The target is an RNHCP domain-containing protein from Syntrophomonadaceae, possibly a single domain of it: MLKPEGVKLSIQCPACKRSSEEYSWTMKTAAMFSIGEDTCPGVLQVMLATLDGEGEYFDGYRMVCPRCHNGVNFDEIQLPAEEEIRAYAEAAGEEYRNLWL

The starting binder is an antibody Fv: VH: EVQLLESGGGLVQPGGSLRLSCAASGITLIPHAIDYWVRQAPGKGLEWIGSIIGSGSIKTYYADSAKGRFTISRDNSKNTLYLQMNSLRAEDTAVYYCARAWLTFGKPRFLWGQGTLVTVSS VL: DIQMTQSPSSLSASVGDRVTITCQASESISSKKLAWYQQKPGKAPKLLIYRASTLQSGVPSRFSGSGSGTDFTLTISSLQPEDFATYYCQQPISTKRKSSTFGGGTKVEIK

Predicted complex (target, then binder):
């Protein structure tokens, strides 16, 4: 099972203003945009690359809200605090941090 | 195995135009990549010409030597990068390389093509 | 744009020598944004080092990279015959930099 257990990271949708956990954003986004064979990176990986100064690899990344189903650009979200993201990433583990769907 | 292959080079007269292609093969389409065009004049060093970034909002960036004359585009459905060169000059004579960078499991991958020669001469 | 100045422009060394090549940026850059390439005549460049100090897979451990800020170094701890080549540093494109720059190159010749 790839879903992080016992930890959550919430992301507010800029369109509907509701928050959903990072896992739900990742699964909905991949369901919409993956073309198979691990071609859609998880939202956590995009966040970490951005915090680490390597966000250019994911420039233009679009996400799909799991609640309202609107597509949003990654640069439109309010990024959670860096320390919160890094704690979530540590708890989620290396396999999940590098997830592509 | 992933490979990049440039094509479209050749001899062209000053003021002419040429379109280079860079096809990726042996790969699943990678929409989250940074693509480069880099040239090398005979006996000279590497010169960055421009890059294209992004999967949604596409952004292109150019060296001063290329601005206004060269256009980079990418067709992700064909896994192909293009360089349209207009108003060519003798100093554009070079081997033209494409390169692609992307992250896999948090590690950058870099691939370079073999190069295609462009000669601008009367 | 950032200017990247490599030193020396060329050098001659013997097999087994320690070789040091420097690259100086005109303004401070992130160590994650510095790469080193090897190029042999008639061939495309080959990535050796990325993120200033991380060795690319398949590159011999005699190659190492170091530095930060404006000053970066590529070291070959014991030069081998196959290391005869030209070496380039590069600042790749990033979200903060809308351009990329290569150094002028360092040609390594074997005595």
């Amino acid at each position: 099972m790839l879903k992080p257990e016992g930890v959550k990271l919430s992301i507010q949708c800029p369109a509907c203003k509701r928050s959903s956990e990072e896992y739900s954003w990742t699964m909905k986004t991949a369901a919409m945009f993956s073309i198979g064979e691990d071609t859609c990176p998880g939202v956590l990986q995009v966040m970490l690359a951005t915090l680490d100064g390597e966000g250019e690899y994911f420039d233009g990344y679009r996400m799909v809200c799991p609640r309202c189903h609107n597509g949003v650009n990654f640069d439109e979200i309010q990024l959670p605090a860096e320390e919160e993201i890094r704690a979530y990433a540590e708890a989620a583990g290396e396999e999940y941090r590098n997830l592509w769907l | 195995e992933v490979q990049l292959l440039e094509s479209g080079g050749g001899l062209v007269q000053p003021g002419g135009s040429l379109r280079l292609s860079c096809a990726a093969s042996g790969i699943t389409l990678i929409p989250h990549a940074i693509d480069y065009w880099v040239r090398q004049a005979p006996g000279k060093g590497l010169e960055w010409i421009g890059s294209i970034i992004g999967s949604g909002s596409i952004k292109t960036y150019y060296a001063d030597s290329a601005k206004g004359r060269f256009t980079i585009s990418r067709d992700n459905s064909k896994n192909t990068l293009y360089l349209q060169m207009n108003s060519l000059r003798a100093e554009d004579t070079a081997v033209y390389y494409c390169a692609r960078a992307w992250l896999t499991f948090g590690k950058p991958r870099f691939l370079w093509g073999q190069g295609t020669l462009v000669t601008v001469s009367s | 744009d950032i200017q990247m100045t490599q030193s020396p422009s060329s050098l001659s060394a013997s097999v087994g020598d320690r070789v040091t090549i420097t690259c100086q940026a005109s303004e401070s850059i992130s160590s994650k944004k510095l790469a080193w390439y090897q190029q042999k005549p008639g061939k495309a460049p080959k990535l050796l080092i990325y993120r200033a100090s991380t060795l690319q897979s398949g590159v011999p451990s005699r190659f190492s990279g170091s530095g930060s800020g404006t000053d970066f170094t590529l070291t070959i701890s014991s030069l081998q015959p196959e290391d005869f080549a030209t070496y380039y540093c590069q600042q790749p494109i990033s979200t903060k930099r809308k351009s990329s720059t290569f150094g002028g190159g360092t040609k390594v010749e074997i005595k």

The site centers on an acidic, aromatic stretch of the target that runs from a helix (Glu54, Glu56, Tyr57, Phe58) into a loop (Asp59, Gly60, Tyr61). Binder residues are labeled VH or VL, and numbering is sequential along each chain. All structures and binding effects described here are computed predictions, not measurements.

In the starting model, VL Arg51, VL Lys33 and VH Lys59 form salt bridges with target Glu54, Glu56 and Asp59, respectively. VH His32, Ile34 and Leu103 cover the aromatic residues. VH Ser55 and Gly56 hydrogen-bond to the loop's backbone, while VH Phe105 and Gly106 reach target Asn98. Each variant is built on, and compared with, the best design so far, called the incumbent.

With VH I34G/G56N/F105L, predicted affinity falls sharply. In the incumbent, VH Ile34 rests against target Glu56 and Tyr57, VH Gly56 bonds to the backbone of target Gly60, and VH Phe105 lies on target Asn98. The variant cannot be placed reliably. Removing the isoleucine side chain may leave a central cavity, but the three effects are not separated.

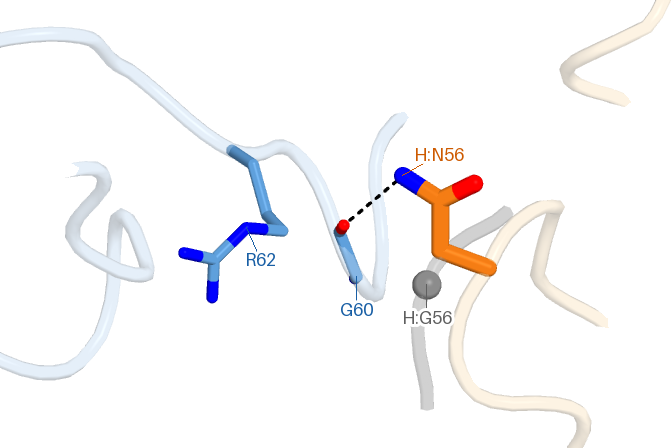
VH G56N is shown with the old side chain in gray, the new one in orange, and target Gly60 and Arg62 in blue. Only one of the repeated predictions is pictured each time, with dashes for its possible hydrogen bonds; some don't hold up in repeat predictions, and the text doesn't count them.

VH S55A/F110W with VL S94V is predicted to be tolerated, without displacing the incumbent. VH Ala55 loses the serine's backbone hydrogen bond to target Asp59, while the backbone of VL Thr95 gains one to target Glu56, so the two changes may offset each other. VH position 110 and VL position 94 remain peripheral.

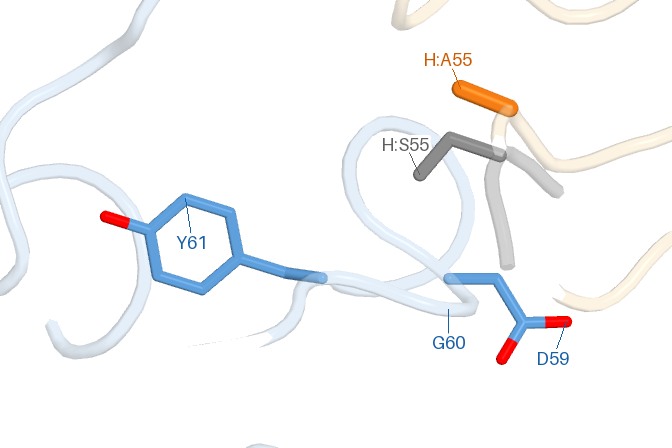
VH S55A is shown beside target Asp59, Gly60 and Tyr61.

VH L29F/F105R leaves predicted affinity about level and is not kept. VH Phe29 gives up the leucine's faint contacts with target Ile35 and Thr39. VH Arg105 lies against target Asn98 as the phenylalanine does, although VH Gly106 loses its hydrogen bond there. An aromatic ring therefore seems dispensable at VH position 105.

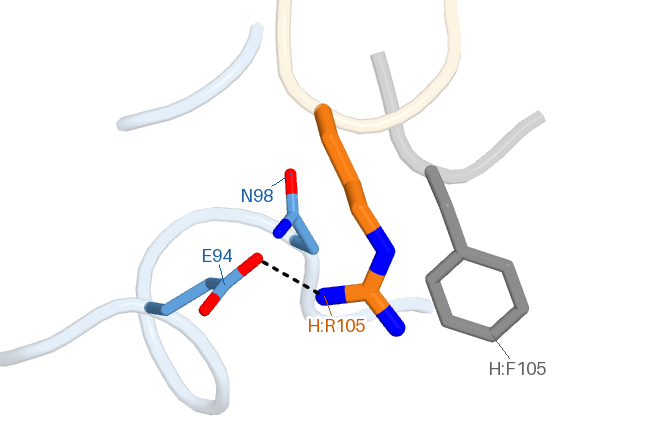
VH F105R is shown with target Glu94 and Asn98.

For VH L103K/F105G with VL R51K, predicted affinity is essentially unchanged, and the incumbent stays. VH Lys103 keeps contact with target Tyr57 but trades packing against Phe58 for a salt bridge with Glu54. Lysine's hydrocarbon stem and charged tip plausibly suit this border between aromatic and acidic surface. VL Lys51 preserves its own bridge to target Glu54, and VH Gly105 only grazes target Asn98.

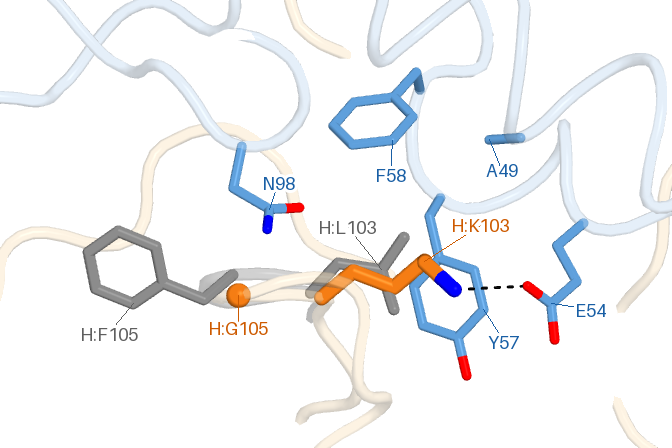
VH L103K/F105G is shown with target Glu54, Tyr57, Phe58 and Asn98.

VH P31T/H32L/A101L is predicted to be severely damaging. The incumbent's VH His32 nestles among target Pro41, Phe58 and Tyr61, whereas VH Pro31 and Ala101 make only marginal contact. Losing the histidine ring is thus a plausible cause, but the variant has no dependable pose, and altered loop shape or crowding could also contribute.

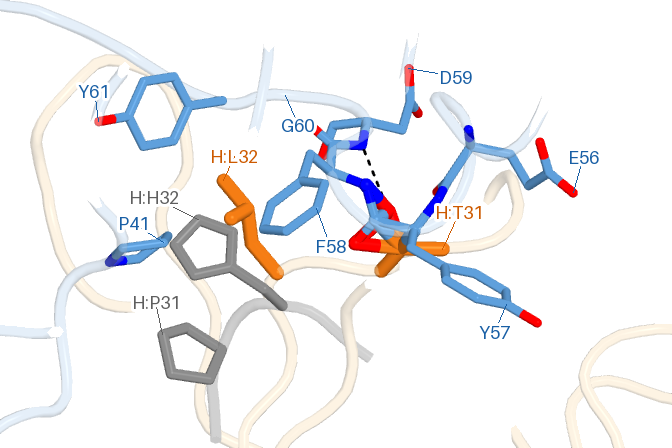
VH P31T/H32L is shown with target Pro41 and the stretch from Glu56 to Tyr61.

Predicted affinity decreases with VL K33R/S94G. The original VL Lys33 both bridges to target Glu56 and hydrogen-bonds to the backbone of target Gly53, while VL Ser94 hardly reaches the target. The new contacts are uncertain. Since arginine retains the charge, its broader tip may fit poorly, or the glycine may loosen CDR-L3.

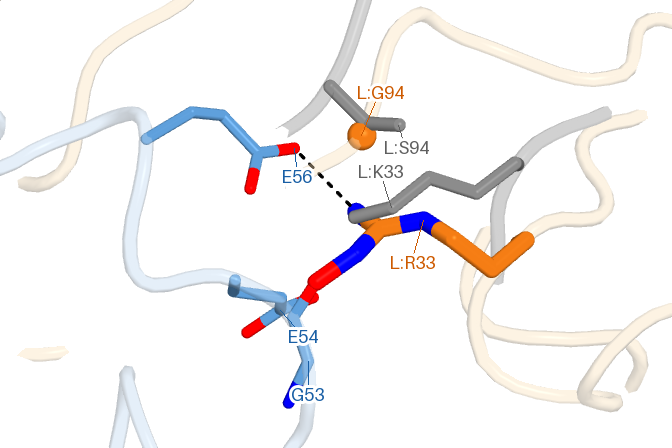
VL K33R/S94G is shown near target Gly53, Glu54 and Glu56.

VH L29F/I53L with VL I93F outperforms the starting design in silico and becomes the incumbent. VH Leu53 keeps contact with target Asp59 and also reaches Glu56, and VL Phe93 presses against that glutamate where isoleucine only brushes it. VL Thr95 gains hydrogen bonding to target Glu56, although VL Lys33 loses its bond to target Gly53. With VH Phe29 still marginal, closer enclosure of the glutamate is the likeliest explanation.

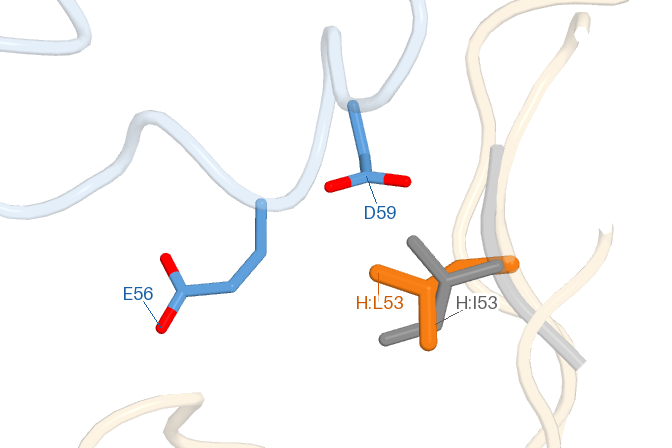
VH I53L is shown with target Glu56 and Asp59.

VH S55R/K59L/L103M underperforms the new incumbent in silico. VH Arg55 loses the serine's hydrogen bonds to the backbone of target Asp59 and Gly60, and VH Leu59 cannot replace the lysine's salt bridge to that aspartate. VH Met103 adds contact with target Glu54, and VH Ser57 gains a bond to target Asp59, but such gains apparently do not cover the losses.

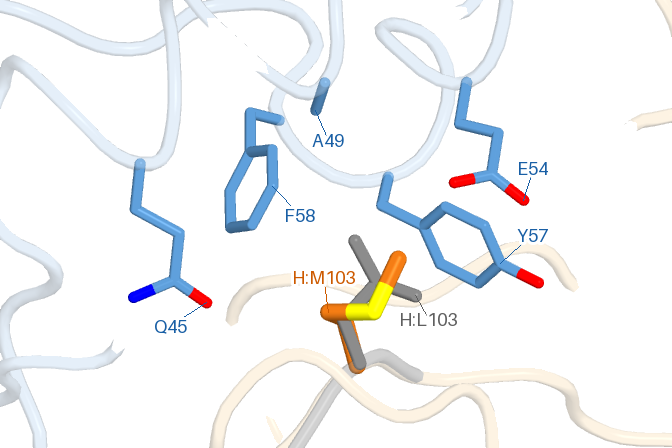
VH L103M is shown among target Gln45, Ala49, Glu54, Tyr57 and Phe58.

With VH F29Y/A33L and VL R51H, predicted affinity falls. VH Tyr29 gains packing against target Ile35, and VH Leu33 stays at the fringe of target Tyr57. VL His51 still contacts target Glu54, but a hydrogen bond replaces the salt bridge. Histidine is mostly neutral, and lysine is accepted here in an earlier variant, so the lost charge may be responsible.

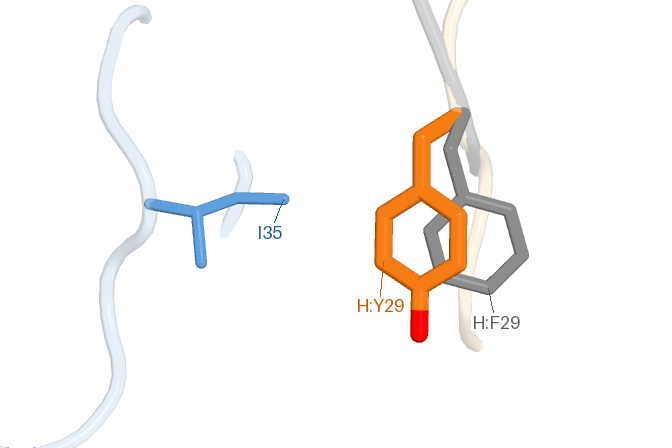
VH F29Y is shown next to target Ile35.

VH G106R/F110K with VL S94F brings a large decrease in predicted affinity, and no trustworthy pose emerges. In the incumbent, VH Gly106 bonds through its backbone to target Asn98, while the other two positions scarcely meet the target. The turn in CDR-H3 may need glycine's flexibility, though a new charge or extra bulk at the other sites could equally disturb the binder's loops.

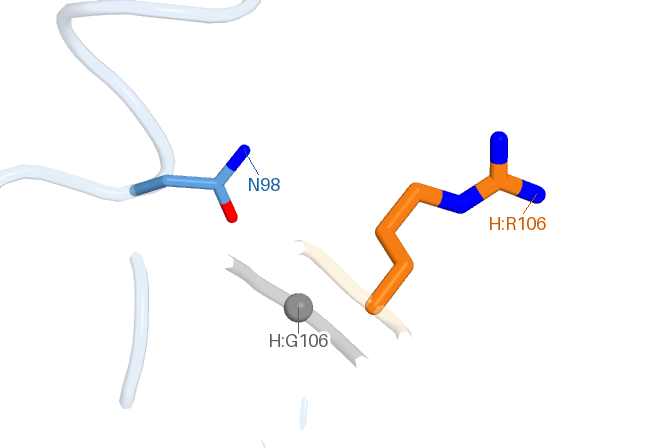
VH G106R is shown near target Asn98, with the variant laid onto the incumbent's pose.

VH I34G/G54T/K59R underperforms by a wide margin in silico. The mutations remove the side chain covering target Glu56 and Tyr57 and alter two residues facing target Asp59, including its salt-bridge partner. The resulting complex is too uncertain to interpret. Both variants containing VH I34G fare very poorly, which implicates that mutation without isolating it.

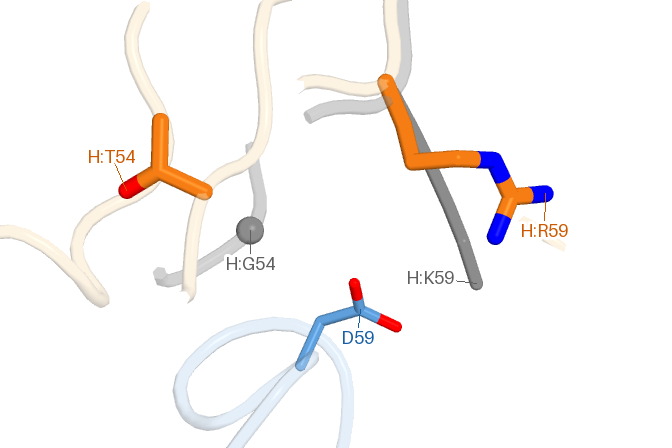
VH G54T/K59R is shown near target Asp59, superimposed on the incumbent's pose.

VH S55P/G56P/F105R is predicted to be advantageous, and all three mutations are carried forward. VH Pro55 gives up the serine's hydrogen bonds, but VH Pro56 settles against target Gly60, and VH Ser57 now contacts and hydrogen-bonds to target Asp59. VH Ala101 also closes onto target Tyr57. Meanwhile, VH Leu53 loses its packing against target Glu56, and VH Arg105 only skims target Asn98. The prolines may stiffen CDR-H2 in a shape that suits the target loop.

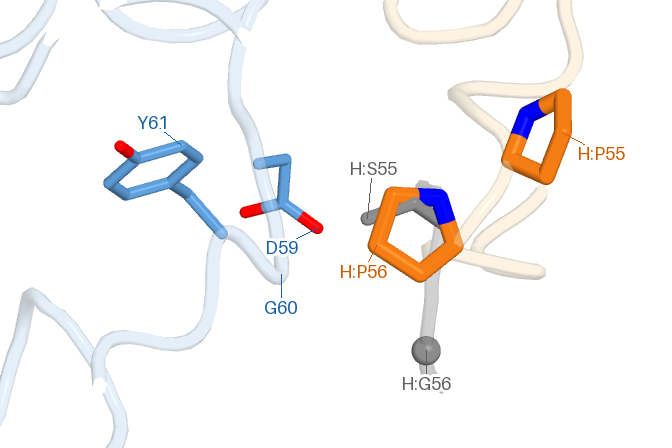
VH S55P/G56P is shown alongside target Asp59, Gly60 and Tyr61.

Predicted affinity falls steeply with VH S57D/L103F and VL F93H. The incumbent uses VH Ser57 to bond to target Asp59, VH Leu103 to cover target Tyr57 and Phe58, and VL Phe93 to cover target Glu56. The variant has no reliable placement. Repulsion between the new aspartate and target Asp59 is a reasonable suspicion, although either ring substitution could also spoil the fit.

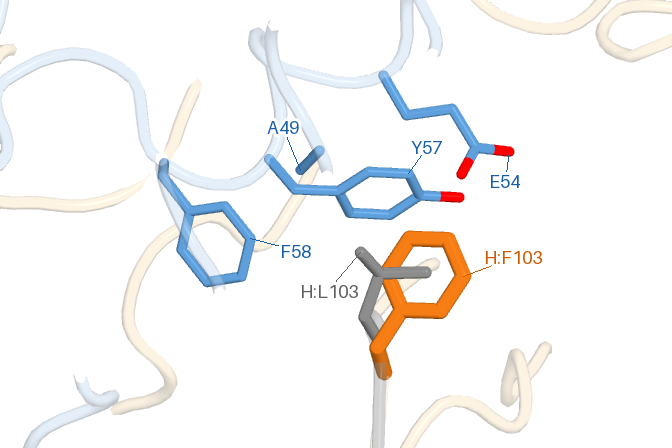
VH L103F is shown with target Ala49, Glu54, Tyr57 and Phe58, overlaid on the incumbent's pose.

With VH A33R/P108I, predicted affinity rises sharply, making this variant the incumbent. Both positions only graze target Tyr57 before and after, and VH Ile108 adds just a faint contact with target Glu54. The contacts do not explain so large a gain. An effect on loop support or on attraction to the acidic site is possible.

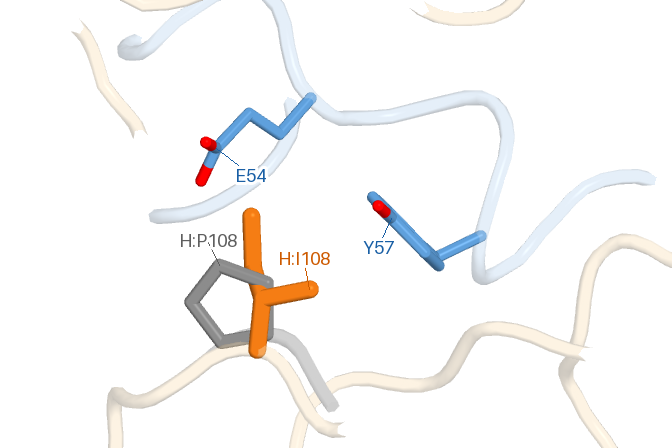
VH P108I is shown with target Glu54 and Tyr57.

VH T28I/L53F/W102F is predicted to be damaging. VH position 28 has no stable target contact in either design, and VH position 102 stays marginal. VH Phe53 reaches target Glu56 as well as Asp59, and VH Arg105 gains packing against target Asn98, but VL Phe93 loses its hold on target Glu56. The two phenylalanines may compete for space around that glutamate.

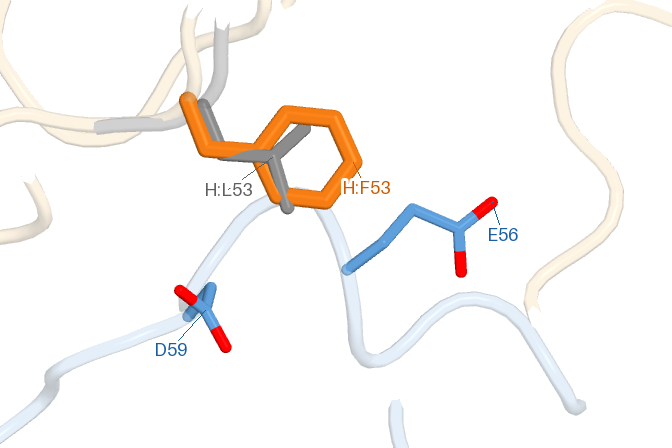
VH L53F is shown beside target Glu56 and Asp59.

For VH S57Y/G106P with VL R51S, predicted affinity decreases greatly. Each replaced residue makes a polar contact in the incumbent: VH Ser57 with target Asp59, VH Gly106 with target Asn98, and VL Arg51 with target Glu54. No clear pose is available, but tyrosine's bulk, proline's constrained backbone and serine's lack of charge could each undo one of these.

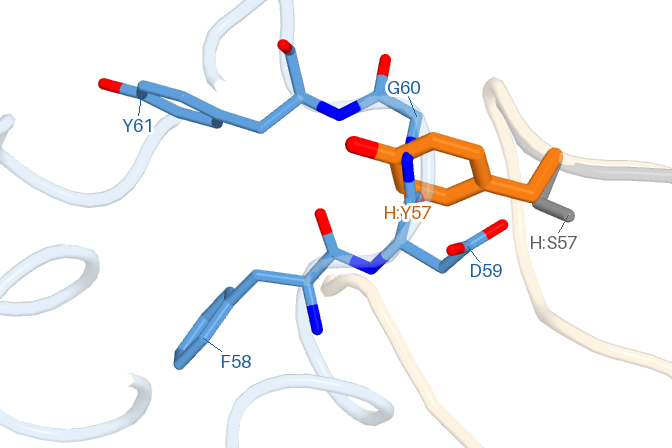
VH S57Y is shown with target Phe58, Asp59, Gly60 and Tyr61, laid onto the incumbent's pose.

VH R33L/L103I is predicted to be tolerated, and the incumbent stands. VH Ile103 covers target Tyr57 and Phe58 as leucine does, VH Leu33 remains peripheral, and VH Gly106 loses its bond to target Asn98. The result suggests that the earlier gain from VH A33R/P108I does not depend on the arginine's charge.

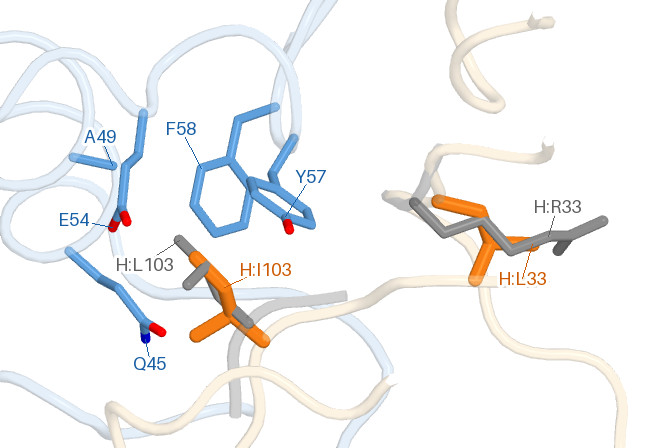
VH R33L/L103I is shown with target Gln45, Ala49, Glu54, Tyr57 and Phe58.

The best design overall carries VH L29F/A33R/I53L/S55P/G56P/F105R/P108I and VL I93F. It far outperforms the starting design in silico, and its interface is modeled with confidence.

Its sequence is: VH: EVQLLESGGGLVQPGGSLRLSCAASGITFIPHRIDYWVRQAPGKGLEWIGSILGPPSIKTYYADSAKGRFTISRDNSKNTLYLQMNSLRAEDTAVYYCARAWLTRGKIRFLWGQGTLVTVSS VL: DIQMTQSPSSLSASVGDRVTITCQASESISSKKLAWYQQKPGKAPKLLIYRASTLQSGVPSRFSGSGSGTDFTLTISSLQPEDFATYYCQQPFSTKRKSSTFGGGTKVEIK

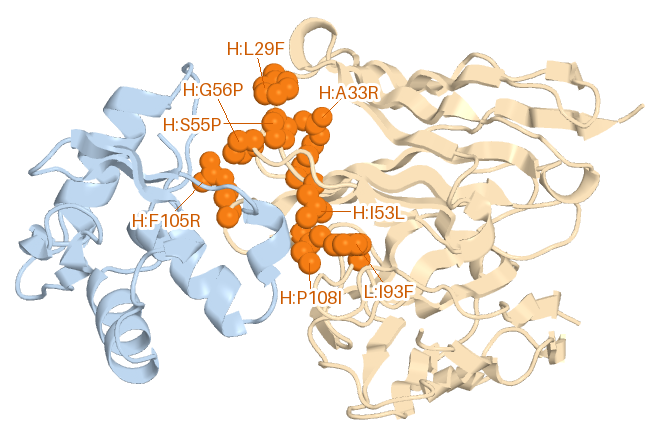
The whole final complex is shown with the target in pale blue, the binder in pale orange, and side chains that differ from the start as orange spheres.

The predictions favor a binder that meets the site's central acidic residues with positive charge: arginine or lysine at VL position 51 for target Glu54, VL Lys33 for target Glu56, and VH Lys59 for target Asp59. They also favor close packing around those pairs, with VL Phe93 against target Glu56, VL Lys32 against target Glu54, and a medium-sized aliphatic residue, VH Leu53, against target Asp59.

Over the aromatic patch, the preferred arrangement keeps the ring of VH His32 among target Pro41, Phe58, Tyr61 and Trp100, VH Ile34 on target Glu56 and Tyr57, and leucine or isoleucine at VH position 103 on target Tyr57 and Phe58. Along the target loop, it pairs VH Pro55 and Pro56 with the small hydroxyl side chain of VH Ser57. At the edges, VH Phe29 and Pro31 meet target Ile35 and Thr39, and VH Gly106 reaches target Asn98. VH position 105 is permissive, and VH A33R/P108I is worth retaining despite its sparse contacts.

The predictions argue against neutralizing the salt-bridge partners, stripping VH Ile34 to glycine, replacing VH His32 or Gly106, placing an acidic or bulky residue at VH position 57, and adding a ring at VH position 53 alongside VL Phe93. Each of these cautions is an inference from mutations made in combination.